The nanobody covered a largely helical surface of a DUF7018 domain-containing protein from Bacillus, where aliphatic side chains lay among aspartates and lysines, along with a separate stretch nearer the N-terminus. All structures and effects on binding described here came from a prediction model, so they are plausible estimates and not measurements.

Target sequence: MNAKKLVIFVLPIMLLGGCGTDSTDKVEKKLGSKIESKEEKTVNSTRKLKVEEYAPALIEPMTDATKIFTDIENLLKTDKPYEEFKADHQVMVTSLNKDFKKIKEINPPNEFVEEQKQMVKVMETYEEACRLQTEAFSEKNKEKMELSKQKMYEAGKLSKEITTRIGDRLGEMERQGKG

Starting nanobody: QVQLVESGGGSVQAGGSLRLSCAASGNTFSIRVVGWFRQAPGKEREGVAALVPGYDITYYADSVKGRFTVSLDNAKNTVYLQMNSLKPEDTALYYCAARNSYLFFGSSPNSGNAYWGQGTQVTVSA

Computed backbone of the complex, before any changes:
């Protein structure tokens, strides 16, 4: 399947209300020094987050995933057979799955348990879409490619709804004097 | 600007080992993927191995899988390529490369954000 014939939706970036600062630049600058050591935080990945920690915990891996999806889109816009980009595609999908895992492993505050449940479903849908995309290229399977596109669209739409709801609820909590 | 300096090349008999080093300096914050290419005389440059530091992911070309290992020393900003069980077919000029995108092995219309070392020669005699 030729890259020009494939349309992929980019993962929406969640924007936090009241933040006029360029927080994505700060996260990108920190992550851009990836040759320097970045300690794994696996030991504390199960700690229940405070309300104010939830949105920041989503932003980092979602921003990283969005950059990878953008690179996949750029690669797929080229008129190249899969064998020429297979290695890059495999590396990118593996990297995405680690971002999805980080998001699924968030232990949410009580206030956001339902949003976290929905976000886990979104990540599982993205994982399935990535698997289908890889299989579709390997098998030259149009049906799997179309199904992958449908799942990407579904996950992106639901992700946007969830992140909007989180932002609205954080804004409501601040107006009531609670964060 | 990122500068990459390779070292560790040389001559070795088949079955031997070499370790290449790539010291990175400059503004490395944006680097997403780092790794190695090689070019044998009369052949196209080919990807050998890559490391994605942020995810601790490595990738190897089929021709070197199981024999070569890429690794990173964060304290020294240095990427290594350990080459074991070397074959005459591994003879090439080896280049360290870094990218500020995840598009590492394939060419991209907008690949101007790639950084390259000058290369180090590896020669494997029968």
């Amino acid at each position: 399947m030729n890259a020009k014939k494939l349309v992929i939706f980019v993962l929406p970036i969640m924007l936090l209300g009241g933040c006029g600062t360029d927080s994505t630049d700060k996260v990108e600058k920190k992550l851009g020094s990836k040759i320097e050591s970045k300690e794994e935080k696996t030991v504390n990945s199960t700690r229940k987050l405070k309300v104010e920690e939830y949105a920041p915990a989503l932003i980092e891996p979602m921003t990283d995933a969005t950059k990878i999806f953008t690179d996949i889109e750029n690669l797929l816009k080229t008129d190249k057979p899969y064998e020429e980009f297979k290695a890059d595609h495999q590396v990118m999908v593996t990297s995405l799955n680690k971002d999805f895992k980080k998001i699924k492993e968030i232990n949410p505050p009580n206030e956001f348990v339902e949003e976290q449940k929905q976000m886990v479903k979104v990540m599982e849908t993205y994982e399935e879409a990535c698997r289908l995309q890889t299989e579709a290229f390997s098998e030259k399977n149009k049906e799997k490619m179309e199904l992958s596109k449908q799942k990407m669209y579904e996950a992106g739409k639901l992700s946007k709804e969830i992140t909007t709801r989180i932002g609205d609820r954080l804004g409501e909590m601040e107006r009531q004097g609670k964060g | 600007q990122v500068q990459l300096v390779e070292s560790g090349g040389g001559s070795v008999q088949a079955g031997g080992s070499l370790r290449l080093s790539c010291a990175a300096s400059g503004n490395t914050f944006s680097i997403r993927v780092v790794g190695w290419f090689r070019q044998a005389p009369g052949k196209e440059r080919e990807g050998v191995a890559a490391l994605v530091p942020g995810y601790d992911i490595t990738y190897y070309a089929d021709s070197v899988k199981g024999r070569f290992t890429v690794s990173l020393d964060n304290a020294k900003n240095t990427v290594y390529l350990q080459m074991n069980s070397l074959k005459p077919e591994d003879t090439a000029l080896y280049y360290c490369a870094a990218r500020n995108s995840y598009l590492f092995f394939g060419s991209s219309p907008n690949s101007g954000n790639a950084y390259w070392g000058q290369g180090t020669q590896v020669t494997v005699s029968a």

Residues were numbered sequentially along each chain, not by an antibody scheme. Mutations were made only in the binder, and each mutant was compared with its parent, the best design up to that point.

Gly106Arg altered a CDR3 glycine whose backbone hydrogen-bonded to target Asp88. The mutant was predicted to bind much more weakly, and no reliable binding pose emerged. Glycine may have provided a backbone shape or a close approach that arginine could not match, despite the acidic residues nearby. The starting design remained the parent.

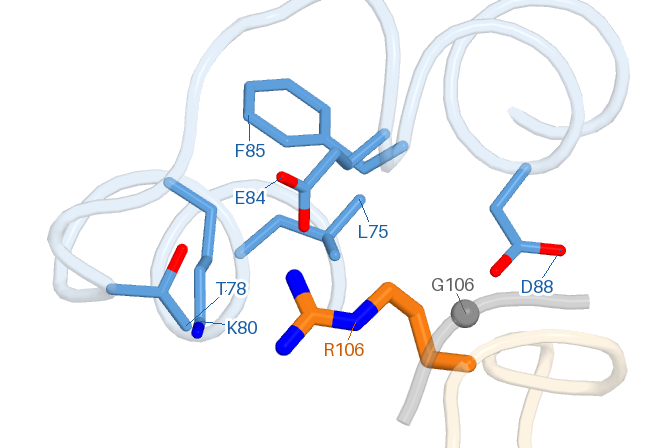
Gly106Arg near target Lys80, Glu84 and Asp88, with the old residue in gray, the new one in orange and target residues in blue. Dashes in these pictures mark polar contacts in a single prediction; some don't hold up in repeat predictions, and the text doesn't count them.

The adjacent Ser107, whose backbone hydrogen-bonded to target Lys80, was changed by Ser107Tyr. Predicted binding was essentially unchanged, and the mutation was not kept. The tyrosine found no lasting partner, and the binder shifted, losing some contact with target Ser33 and Ile35. The bond to Lys80 therefore seemed dispensable.

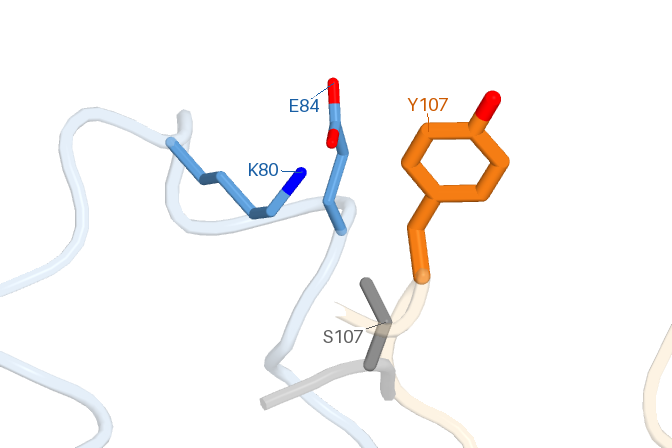
Ser107Tyr beside target Lys80 and Glu84.

Tyr59His in CDR2 was combined with Leu103Met in CDR3. Tyr59 had rested against target Ala87 and Val91, and Leu103 against target Asp71, Leu75 and Met92. The calculation favored this mutant, which became the parent. His59 kept the same partners, while Met103 retained Leu75 and Met92 and exchanged Asp71 for Asp88. The binder also shifted, bringing its Ile31, Pro53 and Leu72 against target Leu31. A smaller ring or a more flexible chain may have allowed better seating, but neither mutation could be credited alone.

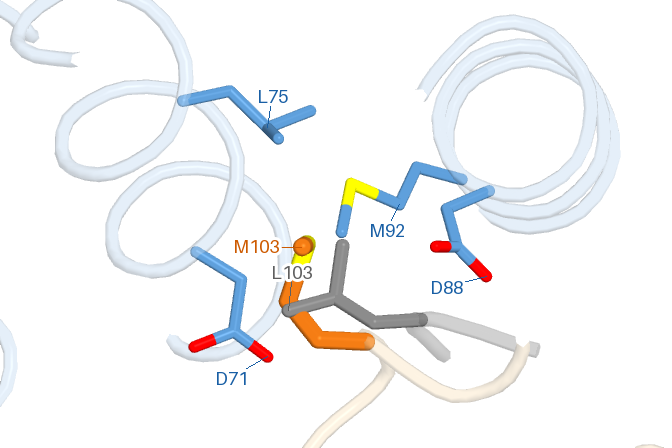
Leu103Met among target Asp71, Leu75, Asp88 and Met92.

Ile57Val shortened a CDR2 side chain that lay against target Thr94, Ser95 and Lys98. This mutant was predicted to bind more tightly and was carried forward. Valine kept Thr94 and Lys98 and touched Val91 in place of Ser95. A compact, branched nonpolar group apparently fitted this part of the helix better than a longer one.

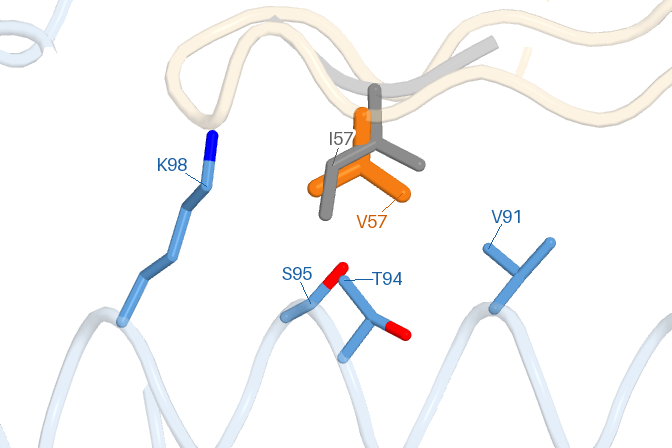
Ile57Val against target Val91, Thr94, Ser95 and Lys98.

Ser108Ile replaced a CDR3 serine that only grazed target Lys80. The calculation strongly disfavored it, and the parent was retained. The binder adopted a different pose, in which the isoleucine had no consistent target contact. So marginal a starting contact did not explain the loss, although the serine may have supported the shape of the loop.

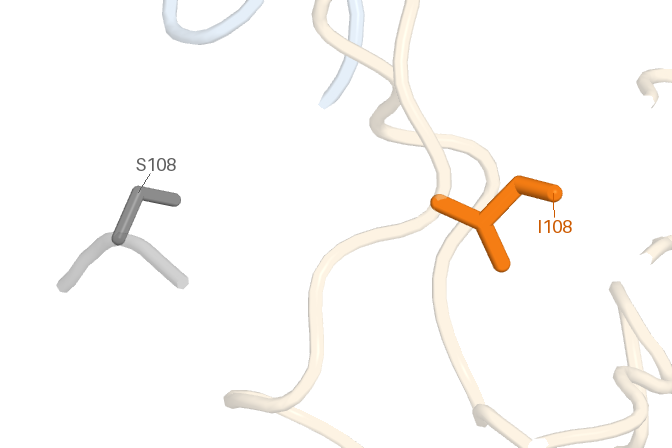
Ser108Ile, with the parent superposed on the mutant's pose and no target residue near enough to be drawn.

Ile31Tyr in CDR1 was paired with Tyr55Asp in CDR2. Ile31 had touched target Leu31. Tyr55 had lain against target Ile68, Ser95, Lys98 and Asp99, hydrogen-bonding to Asp99 and, through its own backbone, to Lys98. The mutant was predicted to bind far worse and was discarded. In a shifted pose, Tyr31 had no stable partner. Asp55 kept the backbone bond and formed a salt bridge with target Lys102, but it lacked the ring's packing and sat close to target Asp64 and Asp99. Charge repulsion and lost nonpolar contact were plausible causes, though the two mutations were not separated.

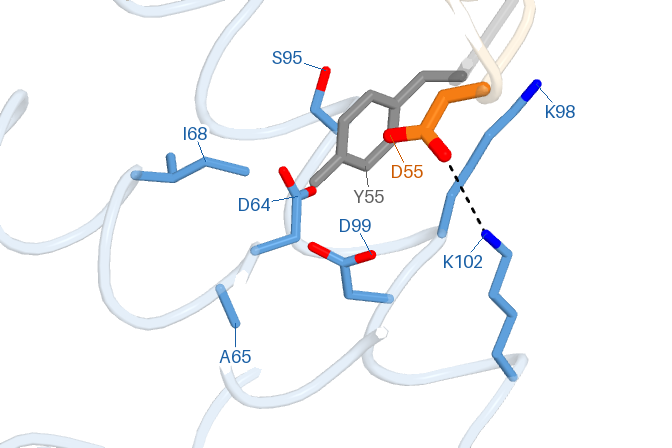
Tyr55Asp near target Asp64, Ile68, Lys98, Asp99 and Lys102.

Val57Ser placed a small polar residue where valine had contacted target Val91, Thr94 and Lys98. Much weaker binding was predicted, so valine stayed. The pose shifted, and the serine hydrogen-bonded to target Ser95 without reproducing the valine's packing. That bond was apparently a poor substitute for nonpolar contact, indicating that small size alone did not suit this position.

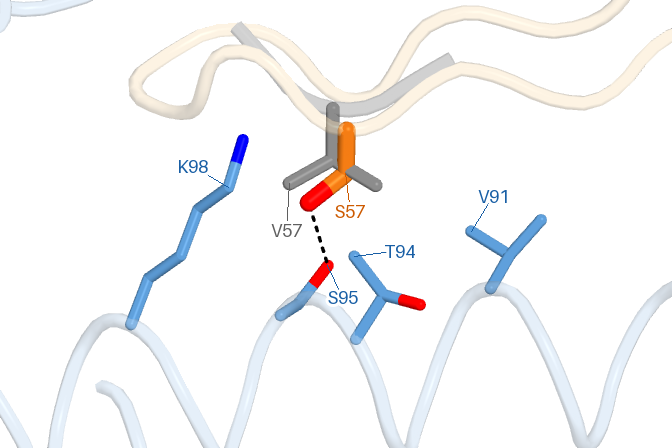
Val57Ser beside target Val91, Thr94, Ser95 and Lys98, with the parent superposed on the mutant's pose.

Phe29Tyr added a hydroxyl to a CDR1 ring that, in this parent, leaned on target Val27, Lys29 and Lys30. The calculation showed no clear preference, and the mutation was dropped. Tyr29 merely brushed target Glu28, while the backbone of binder Asp56 gained a hydrogen bond to target Lys98. Either the phenylalanine's contacts contributed little or the new bond offset their loss.

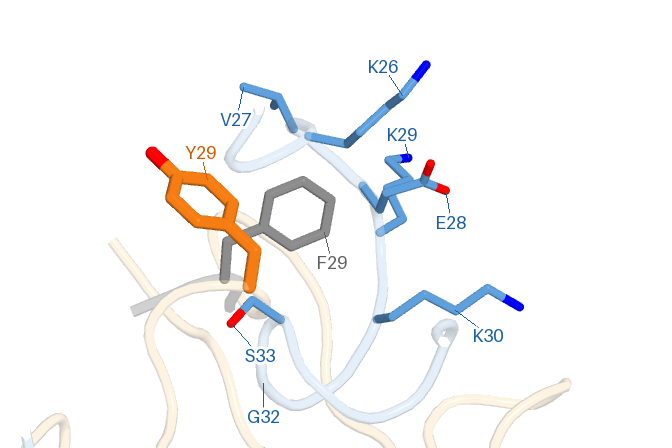
Phe29Tyr along the target stretch from Lys26 to Lys30, with Gly32 and Ser33 nearby.

Asn27Asp and Asp56Ser together moved a negative charge from CDR2 to CDR1. Asn27 had no persistent target contact, and Asp56 only skimmed target Lys98. The mutant was predicted to bind about as well as the parent and was not adopted. Asp27 remained unengaged, and Ser56 lightly touched target Ile35, Glu36 and Lys98. Both positions were probably too peripheral for these polar exchanges to matter.

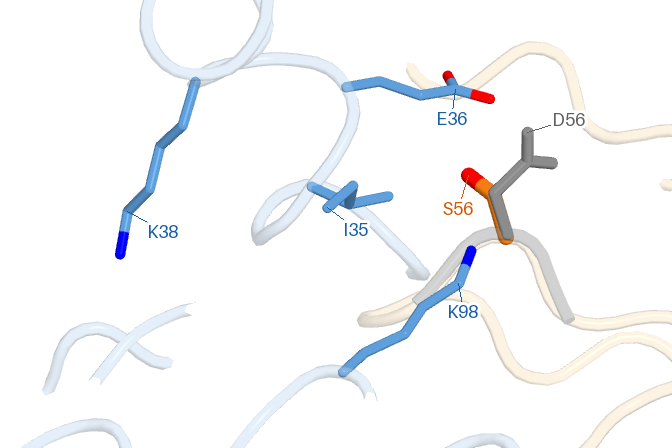
Asp56Ser near target Ile35, Glu36, Lys38 and Lys98.

Thr28Arg changed a CDR1 residue that was in faint contact with target Leu31. It made no appreciable difference to predicted binding, and the parent stood. The pose moved, but the arginine found no regular partner, presumably leaving its charge exposed to solvent.

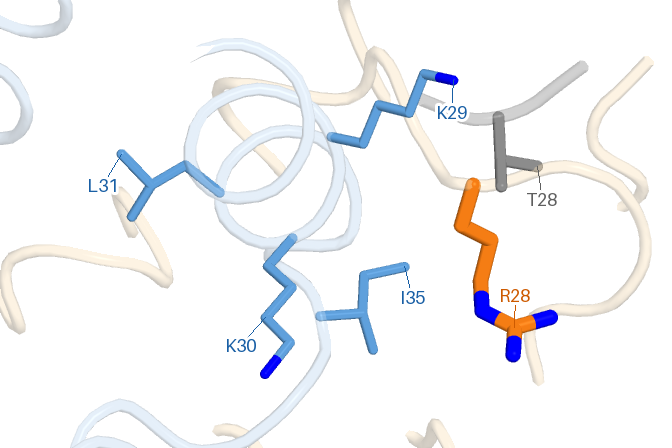
Thr28Arg near target Lys29, Lys30, Leu31 and Ile35.

Gly54Gln added a side chain in CDR2, where the glycine had made only glancing contact with target Lys34 and Ile35. The mutant was predicted to bind better and became the new parent. Gln54 hydrogen-bonded to target Asp64, and binder Asn110 came into contact with target Asn74. The long, neutral amide probably helped by reaching a carboxylate that glycine could not.

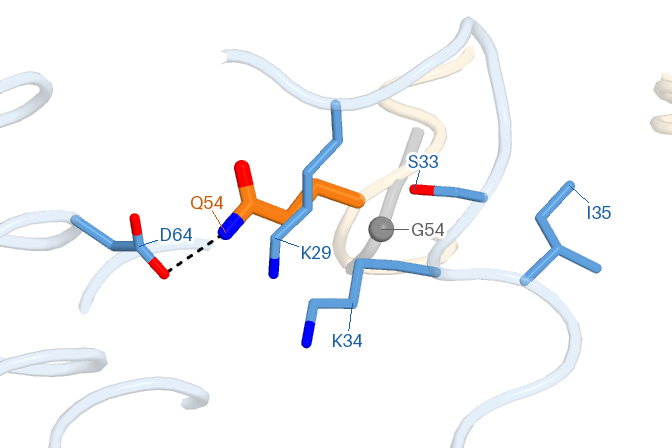
Gly54Gln with target Ser33, Lys34, Ile35 and Asp64.

Met103Asn shortened the CDR3 side chain that nestled against target Leu75, Asp88 and Met92 and made it polar. Predicted binding stayed about level, and methionine was retained. Asn103 touched those residues and target Asp71 only lightly, and binder Asn110 lost its contact with target Asn74. Close packing at position 103 thus appeared unnecessary, perhaps because an amide was acceptable between the flanking aspartates.

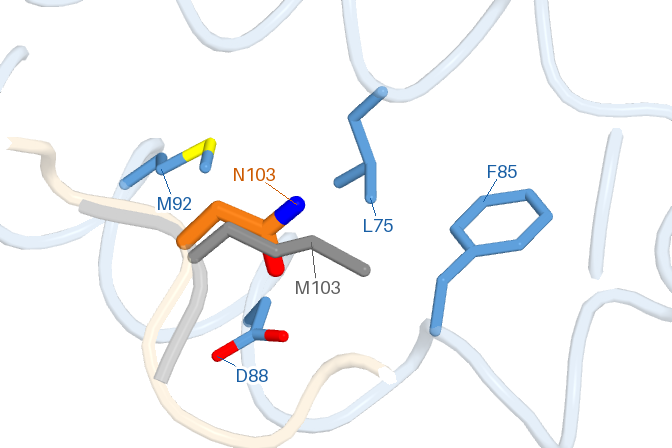
Met103Asn among target Leu75, Phe85, Asp88 and Met92.

Asp56Val and Val57Leu altered neighboring CDR2 residues. Asp56 had been just within reach of target Ile35 and Lys98, while Val57 sat against target Val91, Thr94 and Lys98. The pair was heavily disfavored by the calculation and was not carried forward. Val56 made no sustained contact, and Leu57, like the original isoleucine, touched Ser95 instead of Val91. Binder Gln54 lost its bond to target Asp64, which engaged binder Arg32 and Tyr102 instead, and binder Tyr55 parted from target Ile68. The larger leucine may have displaced the loop, but Val56 could also have been responsible.

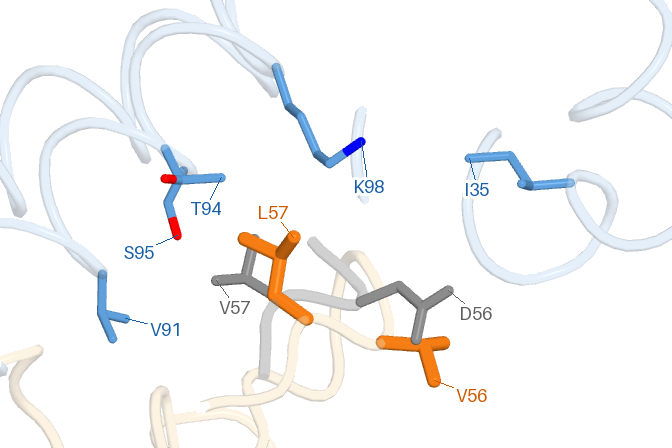
Val57Leu and Asp56Val with target Ile35, Val91, Thr94, Ser95 and Lys98.

Val52Gly in CDR2 accompanied Tyr102Arg in CDR3. Val52 had lightly contacted target Val91 and Ser95. Tyr102 had lain against target Lys67, Ile68, Asp71 and Met92, with a hydrogen bond from its backbone to Asp71. This mutant was predicted to bind far more weakly, leaving the parent in place. Gly52 was out of contact, whereas Arg102 kept Ile68, Met92 and the backbone bond and formed a salt bridge with target Asp64. The pose shifted, and binder Tyr55 lost both its contact with Ile68 and its backbone bond to target Lys98. Removing the ring, loosening CDR2 with glycine, or both may have outweighed the new charge pair.

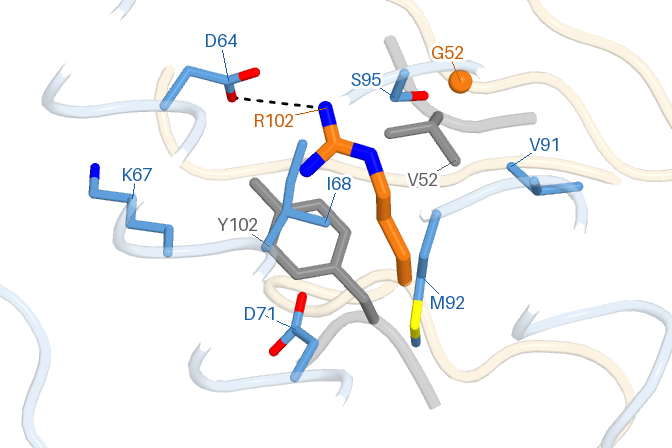
Tyr102Arg and Val52Gly with target Asp64, Lys67, Ile68, Asp71, Val91, Met92 and Ser95.

Tyr55Phe removed the hydroxyl from the CDR2 ring that lay against target Ile68, Ser95, Lys98 and Asp99 and hydrogen-bonded to the last two. The calculation rated it on a par with the parent, and tyrosine was kept. Despite a shift in pose, Phe55 preserved the packing and the backbone bond to Lys98, losing the bond to Asp99. The backbone of binder Asp56 also bonded to Lys98. The ring therefore seemed more important than its hydroxyl.

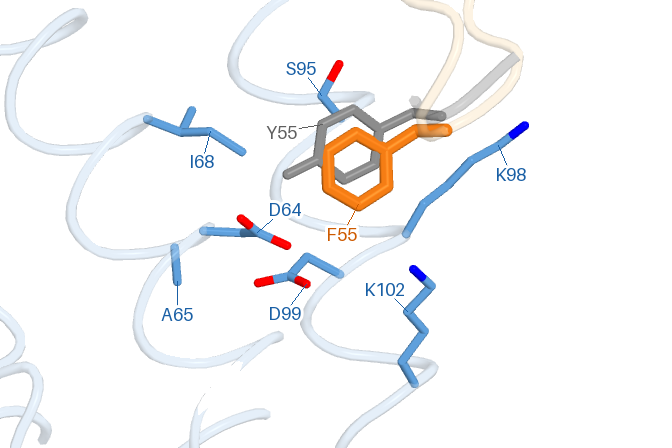
Tyr55Phe among target Ile68, Ser95, Lys98 and Asp99.

The best design overall carried Gly54Gln, Ile57Val, Tyr59His and Leu103Met. It was predicted to bind far better than the starting nanobody, and its interface was modelled with confidence.

Final nanobody: QVQLVESGGGSVQAGGSLRLSCAASGNTFSIRVVGWFRQAPGKEREGVAALVPQYDVTHYADSVKGRFTVSLDNAKNTVYLQMNSLKPEDTALYYCAARNSYMFFGSSPNSGNAYWGQGTQVTVSA

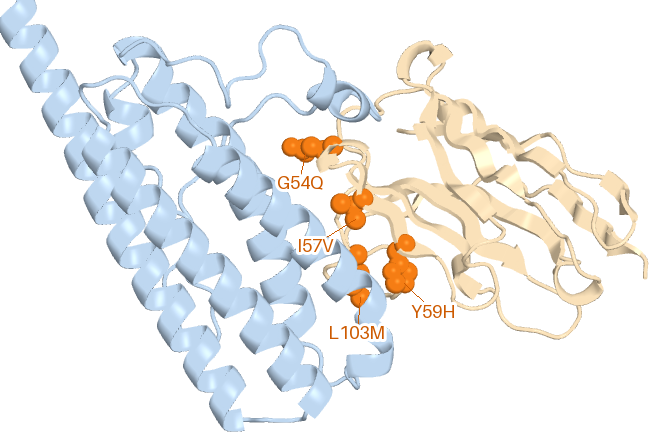
The final complex, with the target in pale blue, the binder in pale orange and side chains that differ from the start as orange spheres.

Overall, the predictions favored a binder that gripped the target helices with CDR2 and CDR3. They favored glutamine at binder position 54 to reach target Asp64, and compact, nonpolar valine at 57 against target Val91, Thr94 and Lys98. Aromatic rings at 55 and 102 covered target Ile68 and its surroundings, with tyrosine or phenylalanine serving at 55. His59 and Met103 were favored as a pair, although 103 also tolerated asparagine. The backbone of binder residues 104 to 106 hydrogen-bonded to target Asp88, and the predictions supported keeping Gly106 and Ser108. The changes tried at binder positions 27 to 29 and 107 offered no predicted gain. The substitutions to avoid were arginine at 106, isoleucine at 108 and serine at 57. Leucine at 57 and charged replacements for the rings at 55 and 102 were also disfavored, though each was tested only alongside another mutation.